The target is a cyclophilin TM1367-like domain-containing protein from unclassified Candidatus Bathyarchaeota.

Target sequence: MAEPKRIRFKFEGVGSVLVEVKEEWNPKTAKRILDSLPLTGRAMRWGDEVYFDVGLNINEENSRVDMEVGEVAFWPPGSAICLFFGRTPVSISDKPRAYSPVNPFGVVVEGLETLKKVRGGETVTVEKA

Starting minibinder: NFFEAALEAFEEEIEEIKNSDFSPKDKKRPVRLAKLRMEYYIKYYKKEMKKAKKNGGKFKFLQ

Predicted complex (target, then binder):
């Protein structure tokens, strides 16, 4: 695997976000998501986090709650993809923080400013880039 | 305190969804997801609080 894989999130009426997949962080999670593309959801906004459920049953893997700006993760209990771009309501600093453990699987490489424009309710599609 | 403020943020999100322009049908799944998120935060917070008590009282959520 010489080149990292990329996926694109298209938020209808807002724009696109390009994400580099970090397979080594959570290989089972990354594989399941890549194999399930394209995915569709309805975006929700919570502080500087955008999330949407995708209906995939993926177990907790190498999970954490402390995130960096631009990290993308999967939340197993709700089958949700979460994109973090700043403080969430449970953050203890300016860094993002998940409300319970998530499996990180990617990093935003383009479109961080697009995430700031997602207000909630937008259709989002996820596809190979 | 920090835990109460976080719960208020979850409750505010749930109320925002309920009061949005979405149809009642379109609110059902997002409300359920937001409630589940709050449920799991509470479970995680309690689990971390028990660990902190065993380890001399250091609790990350209060730093």
């Amino acid at each position: 695997m010489a080149e990292p894989k990329r996926i694109r999130f298209k938020f209808e009426g807002v724009g696109s976000v390009l994400v580099e997949v970090k397979e080594e962080w959570n290989p089972k999670t990354a594989k399941r998501i890549l194999d399930s593309l394209p995915l569709t959801g309805r975006a929700m906004r919570w502080g500087d986090e955008v999330y949407f459920d995708v209906g995939l049953n993926i177990n907790e893997e190498n999970s954490r709650v402390d995130m960096e700006v631009g990290e993308v993760a999967f939340w197993p209990p709700g089958s949700a993809i979460c994109l973090f771009f700043g403080r969430t309501p449970v953050s203890i600093s300016d860094k993002p923080r998940a409300y319970s453990p998530v499996n990180p699987f990617g990093v935003v490489v383009e479109g961080l400013e697009t995430l700031k424009k997602v207000r909630g309710g937008e259709t989002v599609t996820v596809e190979k880039a | 305190n920090f835990f109460e403020a976080a719960l208020e943020a979850f409750e505010e999100e749930i109320e925002e969804i309920k009061n949005s322009d979405f149809s009642p049908k379109d609110k059902k799944r997002p409300v359920r997801l937001a409630k589940l998120r709050m449920e799991y935060y509470i479970k995680y917070y309690k689990k971390e609080m028990k660990k902190a008590k065993k380890n001399g009282g250091k609790f990350k959520f209060l730093q």

Every structure and outcome here is a computational prediction, and none has been tested in the lab.

## Candidate 1: Glu13Gln

With Glu13Gln in the binder's first helix, predicted affinity rises. The glutamate already rests against the target's Trp46 and Tyr51 and hydrogen bonds to Tyr51. Glutamine keeps these contacts and adds a hydrogen bond to the backbone of target Arg45. Its amide can donate hydrogen bonds, which a charged carboxylate cannot, and that probably explains the gain. This design becomes the baseline.

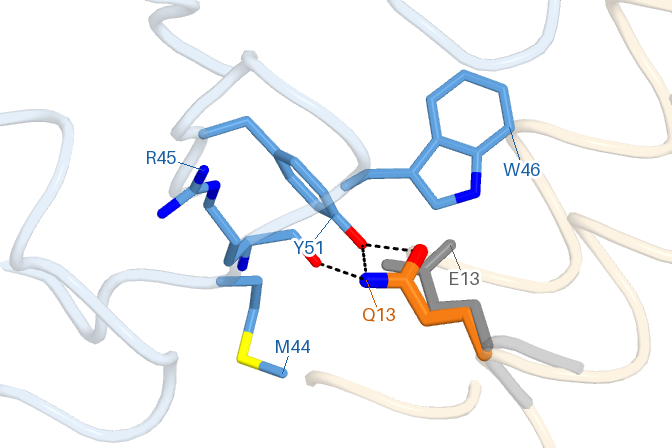
Glu13Gln, with the old side chain in gray, the new one in orange, and target residues Met44, Arg45, Trp46 and Tyr51 in blue. Each close-up shows one of several predicted models, with close polar atoms joined by dashes; the text goes by what most predictions agree on, which may be fewer bonds.

## Candidate 2: Arg37Met/Tyr44Asp

Arg37Met/Tyr44Asp, both in the second helix, ranks far below the baseline. Arg37 normally lies against the target's Trp46, Tyr51, Trp75 and Tyr99, hydrogen bonds to both tyrosines and forms a salt bridge with target Glu49. Binder Tyr44 covers the target's Val65, Ser100 and Pro101. Methionine lacks arginine's polar tip, and aspartate puts a charge where a ring was. No reliable binding arrangement emerges, and either substitution could be responsible.

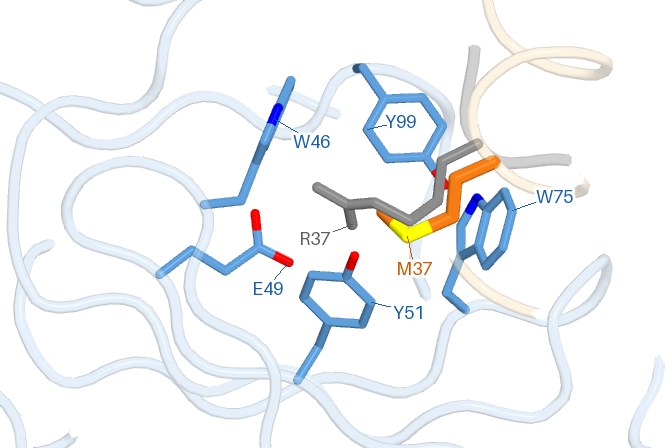
Arg37Met among target residues Trp46, Glu49, Tyr51, Trp75 and Tyr99.

## Candidate 3: Leu33Gly

Predicted affinity falls sharply with Leu33Gly. The leucine reaches from the second helix to the target's Tyr51, Trp75 and Gly78, and without it the binder cannot be placed with confidence. Glycine removes a hydrophobic side chain and tends to destabilize helices, so both effects may contribute.

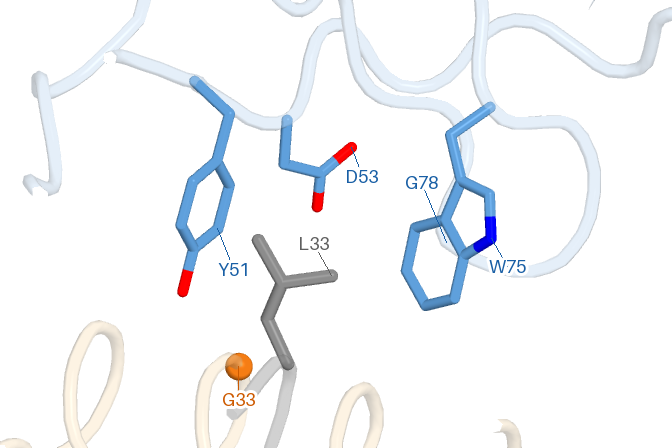
Leu33Gly beside target residues Tyr51, Asp53, Trp75 and Gly78.

## Candidate 4: Lys60Ile

Lys60Ile, in the loop near the binder's C-terminus, leaves the ranking essentially unchanged. In the baseline, the lysine only grazes the target's Ile92 and Arg97, and isoleucine does the same. A more hydrophobic side chain seems to offer little with so little surface to bury. Lys60 stays.

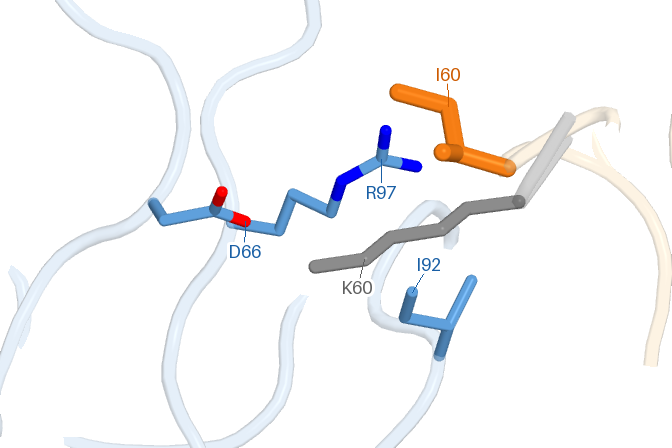
Lys60Ile with target residues Asp66, Ile92 and Arg97.

## Candidate 5: Arg29Lys/Phe61Tyr

Arg29Lys/Phe61Tyr is predicted to bind about as tightly as the baseline. In the second helix, Arg29 forms a salt bridge with target Asp53, which the lysine here hardly reaches. In the terminal loop, Tyr61 keeps the phenylalanine's contact with target Arg97, adds a hydrogen bond to it and also meets target Ile92. The changes may offset each other, or both may matter little. Neither is kept.

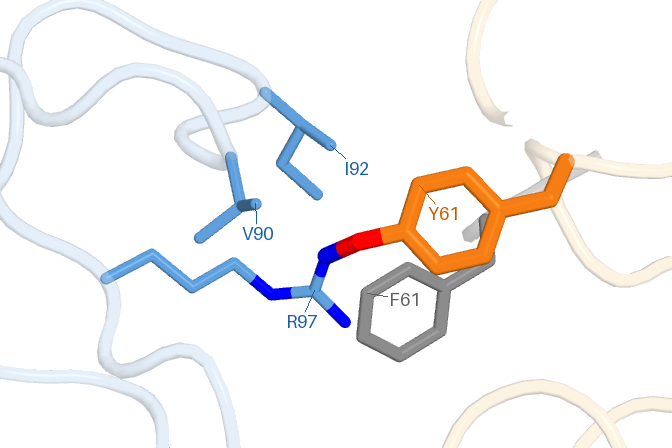
Phe61Tyr near target residues Val90, Ile92 and Arg97.

## Candidate 6: Phe10Val

Phe10Val, in the first helix, ranks far worse. Valine still touches the target's Trp46 and Tyr99, as the phenylalanine does, but binder Arg37 loses its hydrogen bonds to target Tyr51 and Tyr99 and its packing against Tyr99. The large ring may therefore both fill space at the interface and help hold the arginine in position.

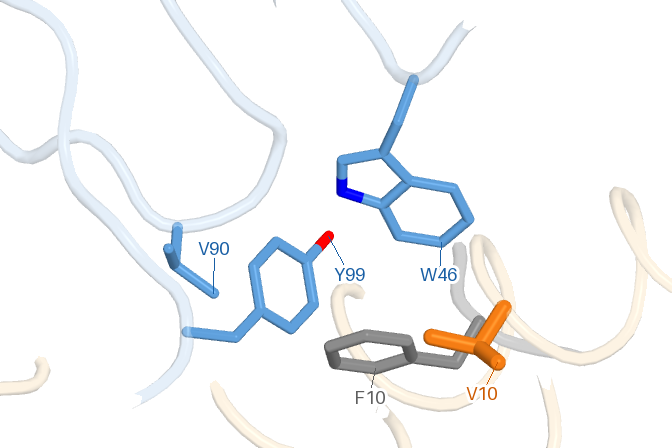
Phe10Val with target residues Trp46, Val90 and Tyr99.

## Candidate 7: Phe10Ala

With Phe10Ala, the design is predicted to bind much more weakly than the baseline. Alanine reaches target Trp46 but no longer Tyr99. Binder Arg37 again loses its hydrogen bonds to the target's tyrosines, and this time its contact with Trp46 too. The repeated pattern supports the idea that Arg37 depends on a bulky neighbor.

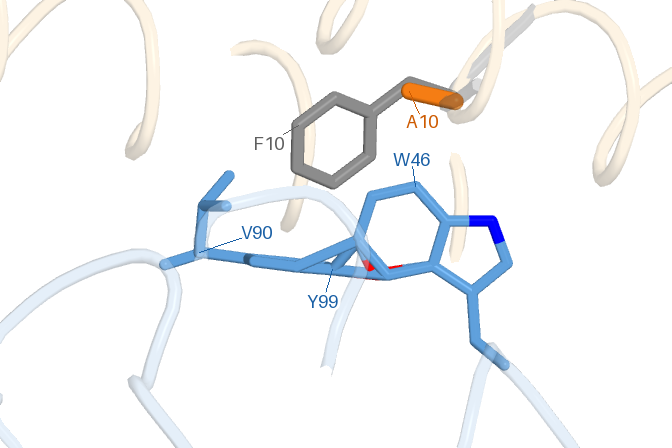
Phe10Ala alongside target residues Trp46, Val90 and Tyr99.

## Candidate 8: Tyr44Ala

Tyr44Ala ranks lower than the baseline. Where the tyrosine spans the target's Val65, Ser100 and Pro101, alanine makes no consistent contact, presumably because a methyl group is too short. Binder Leu33 picks up contacts with target Asp53 and Ala80, but these apparently do not make up for the missing ring.

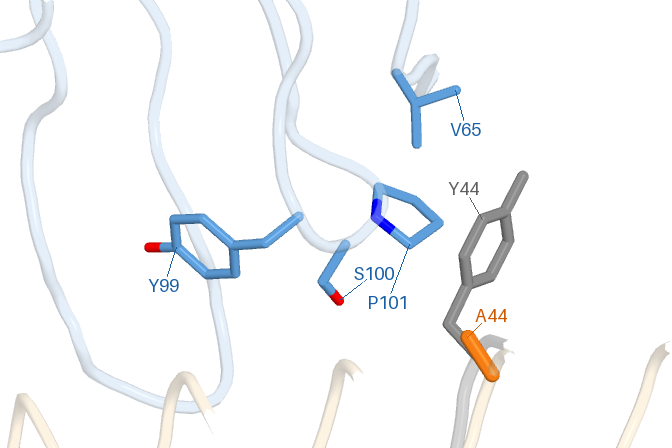
Tyr44Ala with target residues Val65, Tyr99, Ser100 and Pro101.

## Candidate 9: Phe10Ile/Gln13Ile

Predicted affinity falls steeply for Phe10Ile/Gln13Ile. The pair removes both the ring that meets target Trp46 and Tyr99 and the amide that bonds to target Tyr51 and the Arg45 backbone. Isoleucine can reproduce neither feature, and its branched shape is less suited to a helix. The modelled complex is too uncertain to show new contacts, and the two effects cannot be separated.

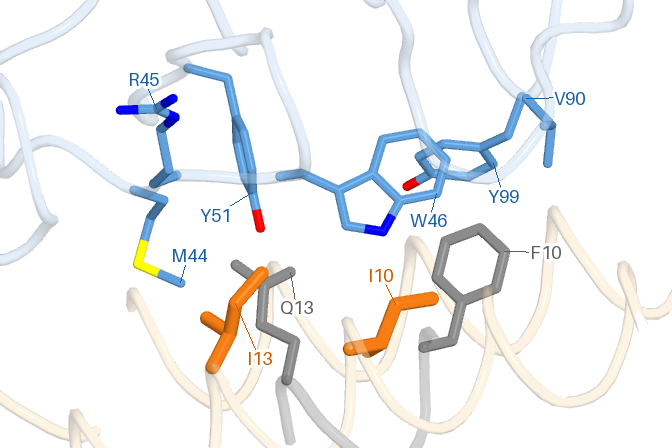
Phe10Ile/Gln13Ile with target residues Met44, Arg45, Trp46, Tyr51, Val90 and Tyr99.

## Candidate 10: Arg29Lys

On its own, Arg29Lys ranks about level with the baseline. This time the lysine preserves the salt bridge to target Asp53, though not the arginine's packing against it. Either positive side chain appears adequate here, and the baseline keeps arginine.

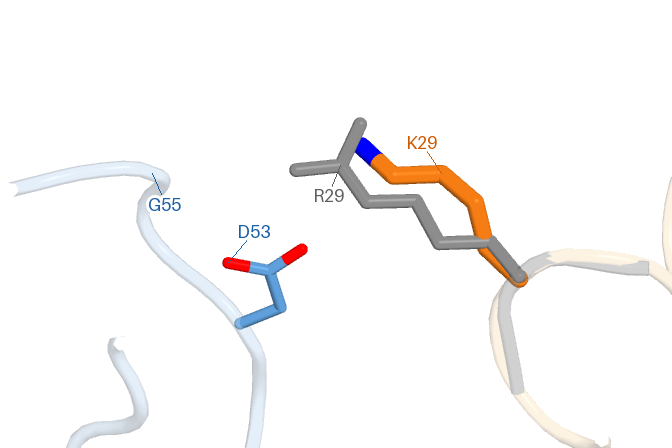
Arg29Lys near target residues Asp53 and Gly55.

## Candidate 11: Tyr44Leu

Tyr44Leu is predicted to bind far more weakly. Leucine retains contact with target Ser100 but gives up Val65 and Pro101, and binder Phe61 parts from target Arg97. New contacts form elsewhere, from binder Asp26 to target Arg42 and from binder Leu33 to target Phe52 and Asp53. Hydrophobicity alone seems no replacement for the tyrosine, although the contacts do not clearly explain why leucine costs more than alanine.

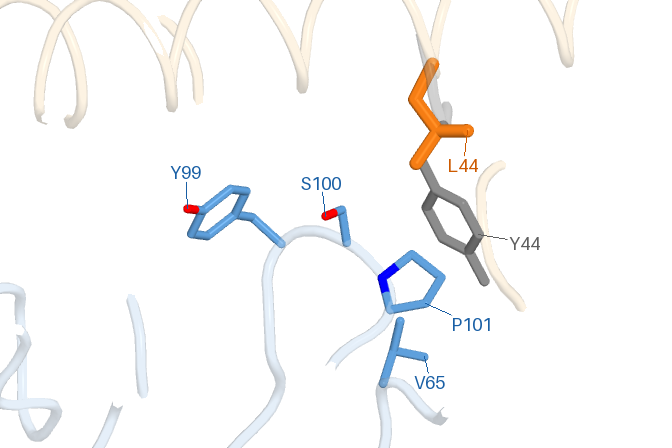
Tyr44Leu beside target residues Val65, Tyr99, Ser100 and Pro101.

## Candidate 12: Leu36Ser

Leu36Ser, in the second helix, ranks much lower. Leucine lies against target Trp75, whereas the small, polar serine scarcely brushes it. Binder Arg37 also loses its hydrogen bond to target Tyr51. The tryptophan's broad ring probably needs a sizeable nonpolar partner.

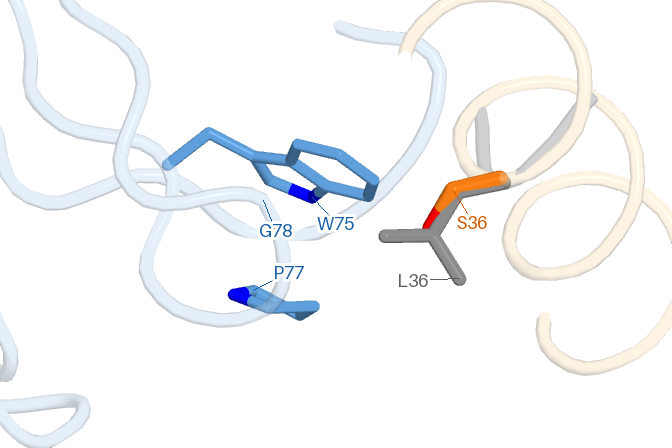
Leu36Ser with target residues Trp75, Pro77 and Gly78.

## Candidate 13: Arg37Asn

With Arg37Asn, predicted affinity falls a long way. The binder no longer has a dependable position on the target, and here the change at 37 is the only one. Asparagine is polar, but it is probably too short to reach through the target's aromatic cluster, and it has no charge to pair with target Glu49.

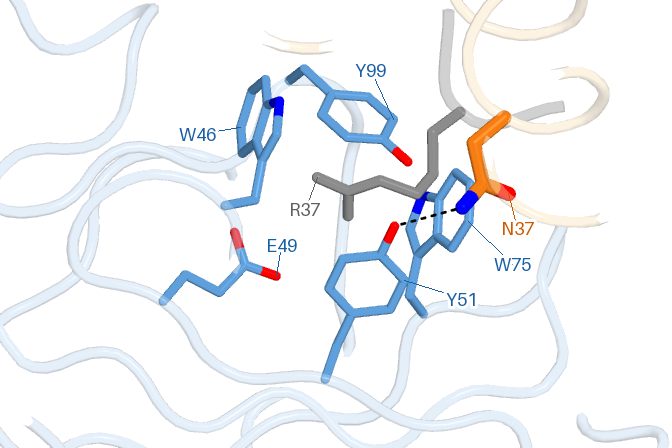
Arg37Asn among target residues Trp46, Glu49, Tyr51, Trp75 and Tyr99.

## Candidate 14: Arg37Leu/Tyr44Trp

Arg37Leu/Tyr44Trp ranks worse than the baseline. Leucine still meets the target's Trp46, Tyr51, Trp75 and Tyr99, but without the arginine's hydrogen bonds or salt bridge. Tryptophan leaves the tyrosine's patch for target Val90 and Tyr99.

The whole binder shifts: its Phe2 trades target Val90 and Ile92 for Pro89, its Ala9 leaves Pro89, and its Gln13 settles against target Met44 and Arg45. This repacking may be why the loss is milder than in the other candidates lacking Arg37, but neither substitution is tested alone.

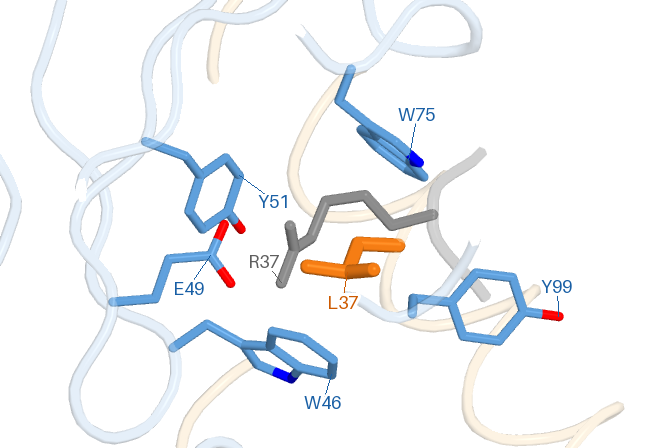
Arg37Leu with target residues Trp46, Glu49, Tyr51, Trp75 and Tyr99.

## Candidate 15: Asp26Glu/Pro30Gln

Asp26Glu/Pro30Gln, early in the second helix, is predicted to bind more tightly. The direct contacts hardly change: position 26 still only skims target Arg42, and glutamine rests on target Met44 as proline did. Elsewhere, binder Phe22 gains contact with Met44, binder Leu33 exchanges target Trp75 and Gly78 for Asp53, and binder Arg37 loses its salt bridge to target Glu49.

These contacts give no clear reason for the gain. Replacing proline may let the helix form more regularly, but the result belongs to the pair. Both substitutions join Gln13 in the new baseline.

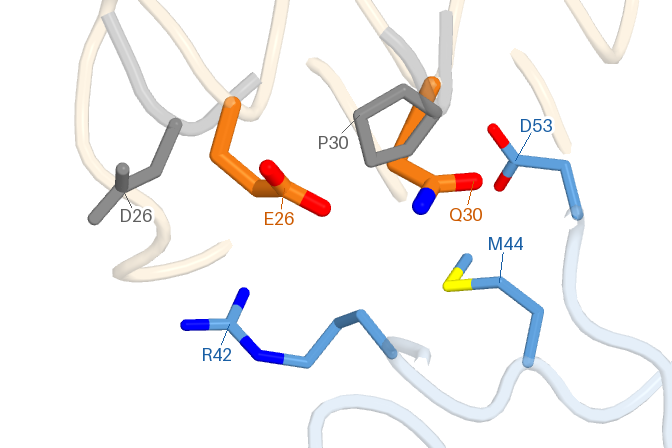
Asp26Glu/Pro30Gln near target residues Arg42, Met44 and Asp53.

## Candidate 16: Gln13Glu

Gln13Glu, which restores the starting residue, ranks far below the new baseline. Glutamate stays against target Trp46 and gains a hydrogen bond to it, but the bonds to target Tyr51 and the Arg45 backbone disappear. Target Met44 also loses binder Ile17 and Phe22 while gaining Leu33. As in the first candidate, the neutral amide appears to suit this site better than the acid, so Gln13 stays.

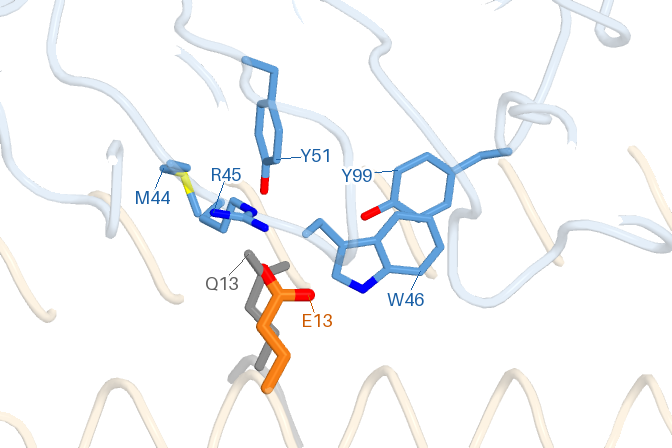
Gln13Glu with target residues Met44, Arg45, Trp46, Tyr51 and Tyr99.

## The final design and what the target favors

The best design is candidate 15, which carries Glu13Gln/Asp26Glu/Pro30Gln and ranks far higher than the start, with a confidently predicted interface.

Final sequence: NFFEAALEAFEEQIEEIKNSDFSPKEKKRQVRLAKLRMEYYIKYYKKEMKKAKKNGGKFKFLQ

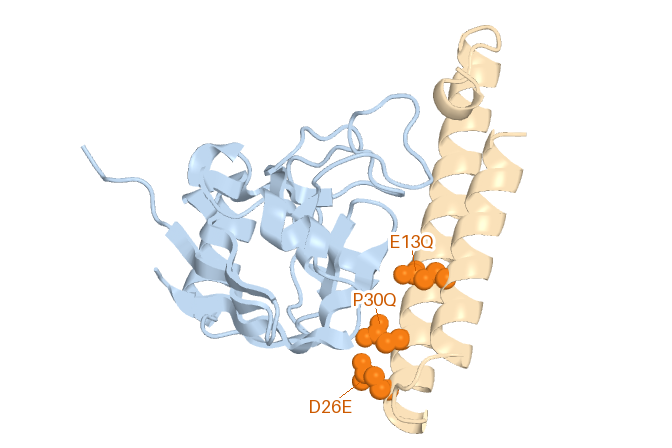
The final complex, with the target in pale blue, the binder in pale orange and the side chains changed by Glu13Gln/Asp26Glu/Pro30Gln as orange spheres.

The predictions favor a binder built around the target's aromatic cluster of Trp46, Tyr51, Trp75 and Tyr99. At binder position 37 they prefer arginine, which lies along the rings and hydrogen bonds to the tyrosines. Around it they favor a large aromatic at 10, leucines at 33 and 36, and glutamine at 13 to bond with the target's Arg45 backbone. At 44, tyrosine covers target Val65, Ser100 and Pro101 better than any replacement tried.

Toward the edges, Glu26 and Gln30 are favored as a pair, position 29 accepts arginine or lysine, and position 60 accepts lysine or isoleucine. Binder Phe2, Ala9, Ile17, Phe22, Tyr40 and Tyr41 also line the modelled interface, but their preferences are untested. The changes to avoid, by these predictions, are shrinking the side chains at 10, 33, 36 or 44, putting glutamate at 13, and giving up the arginine at 37.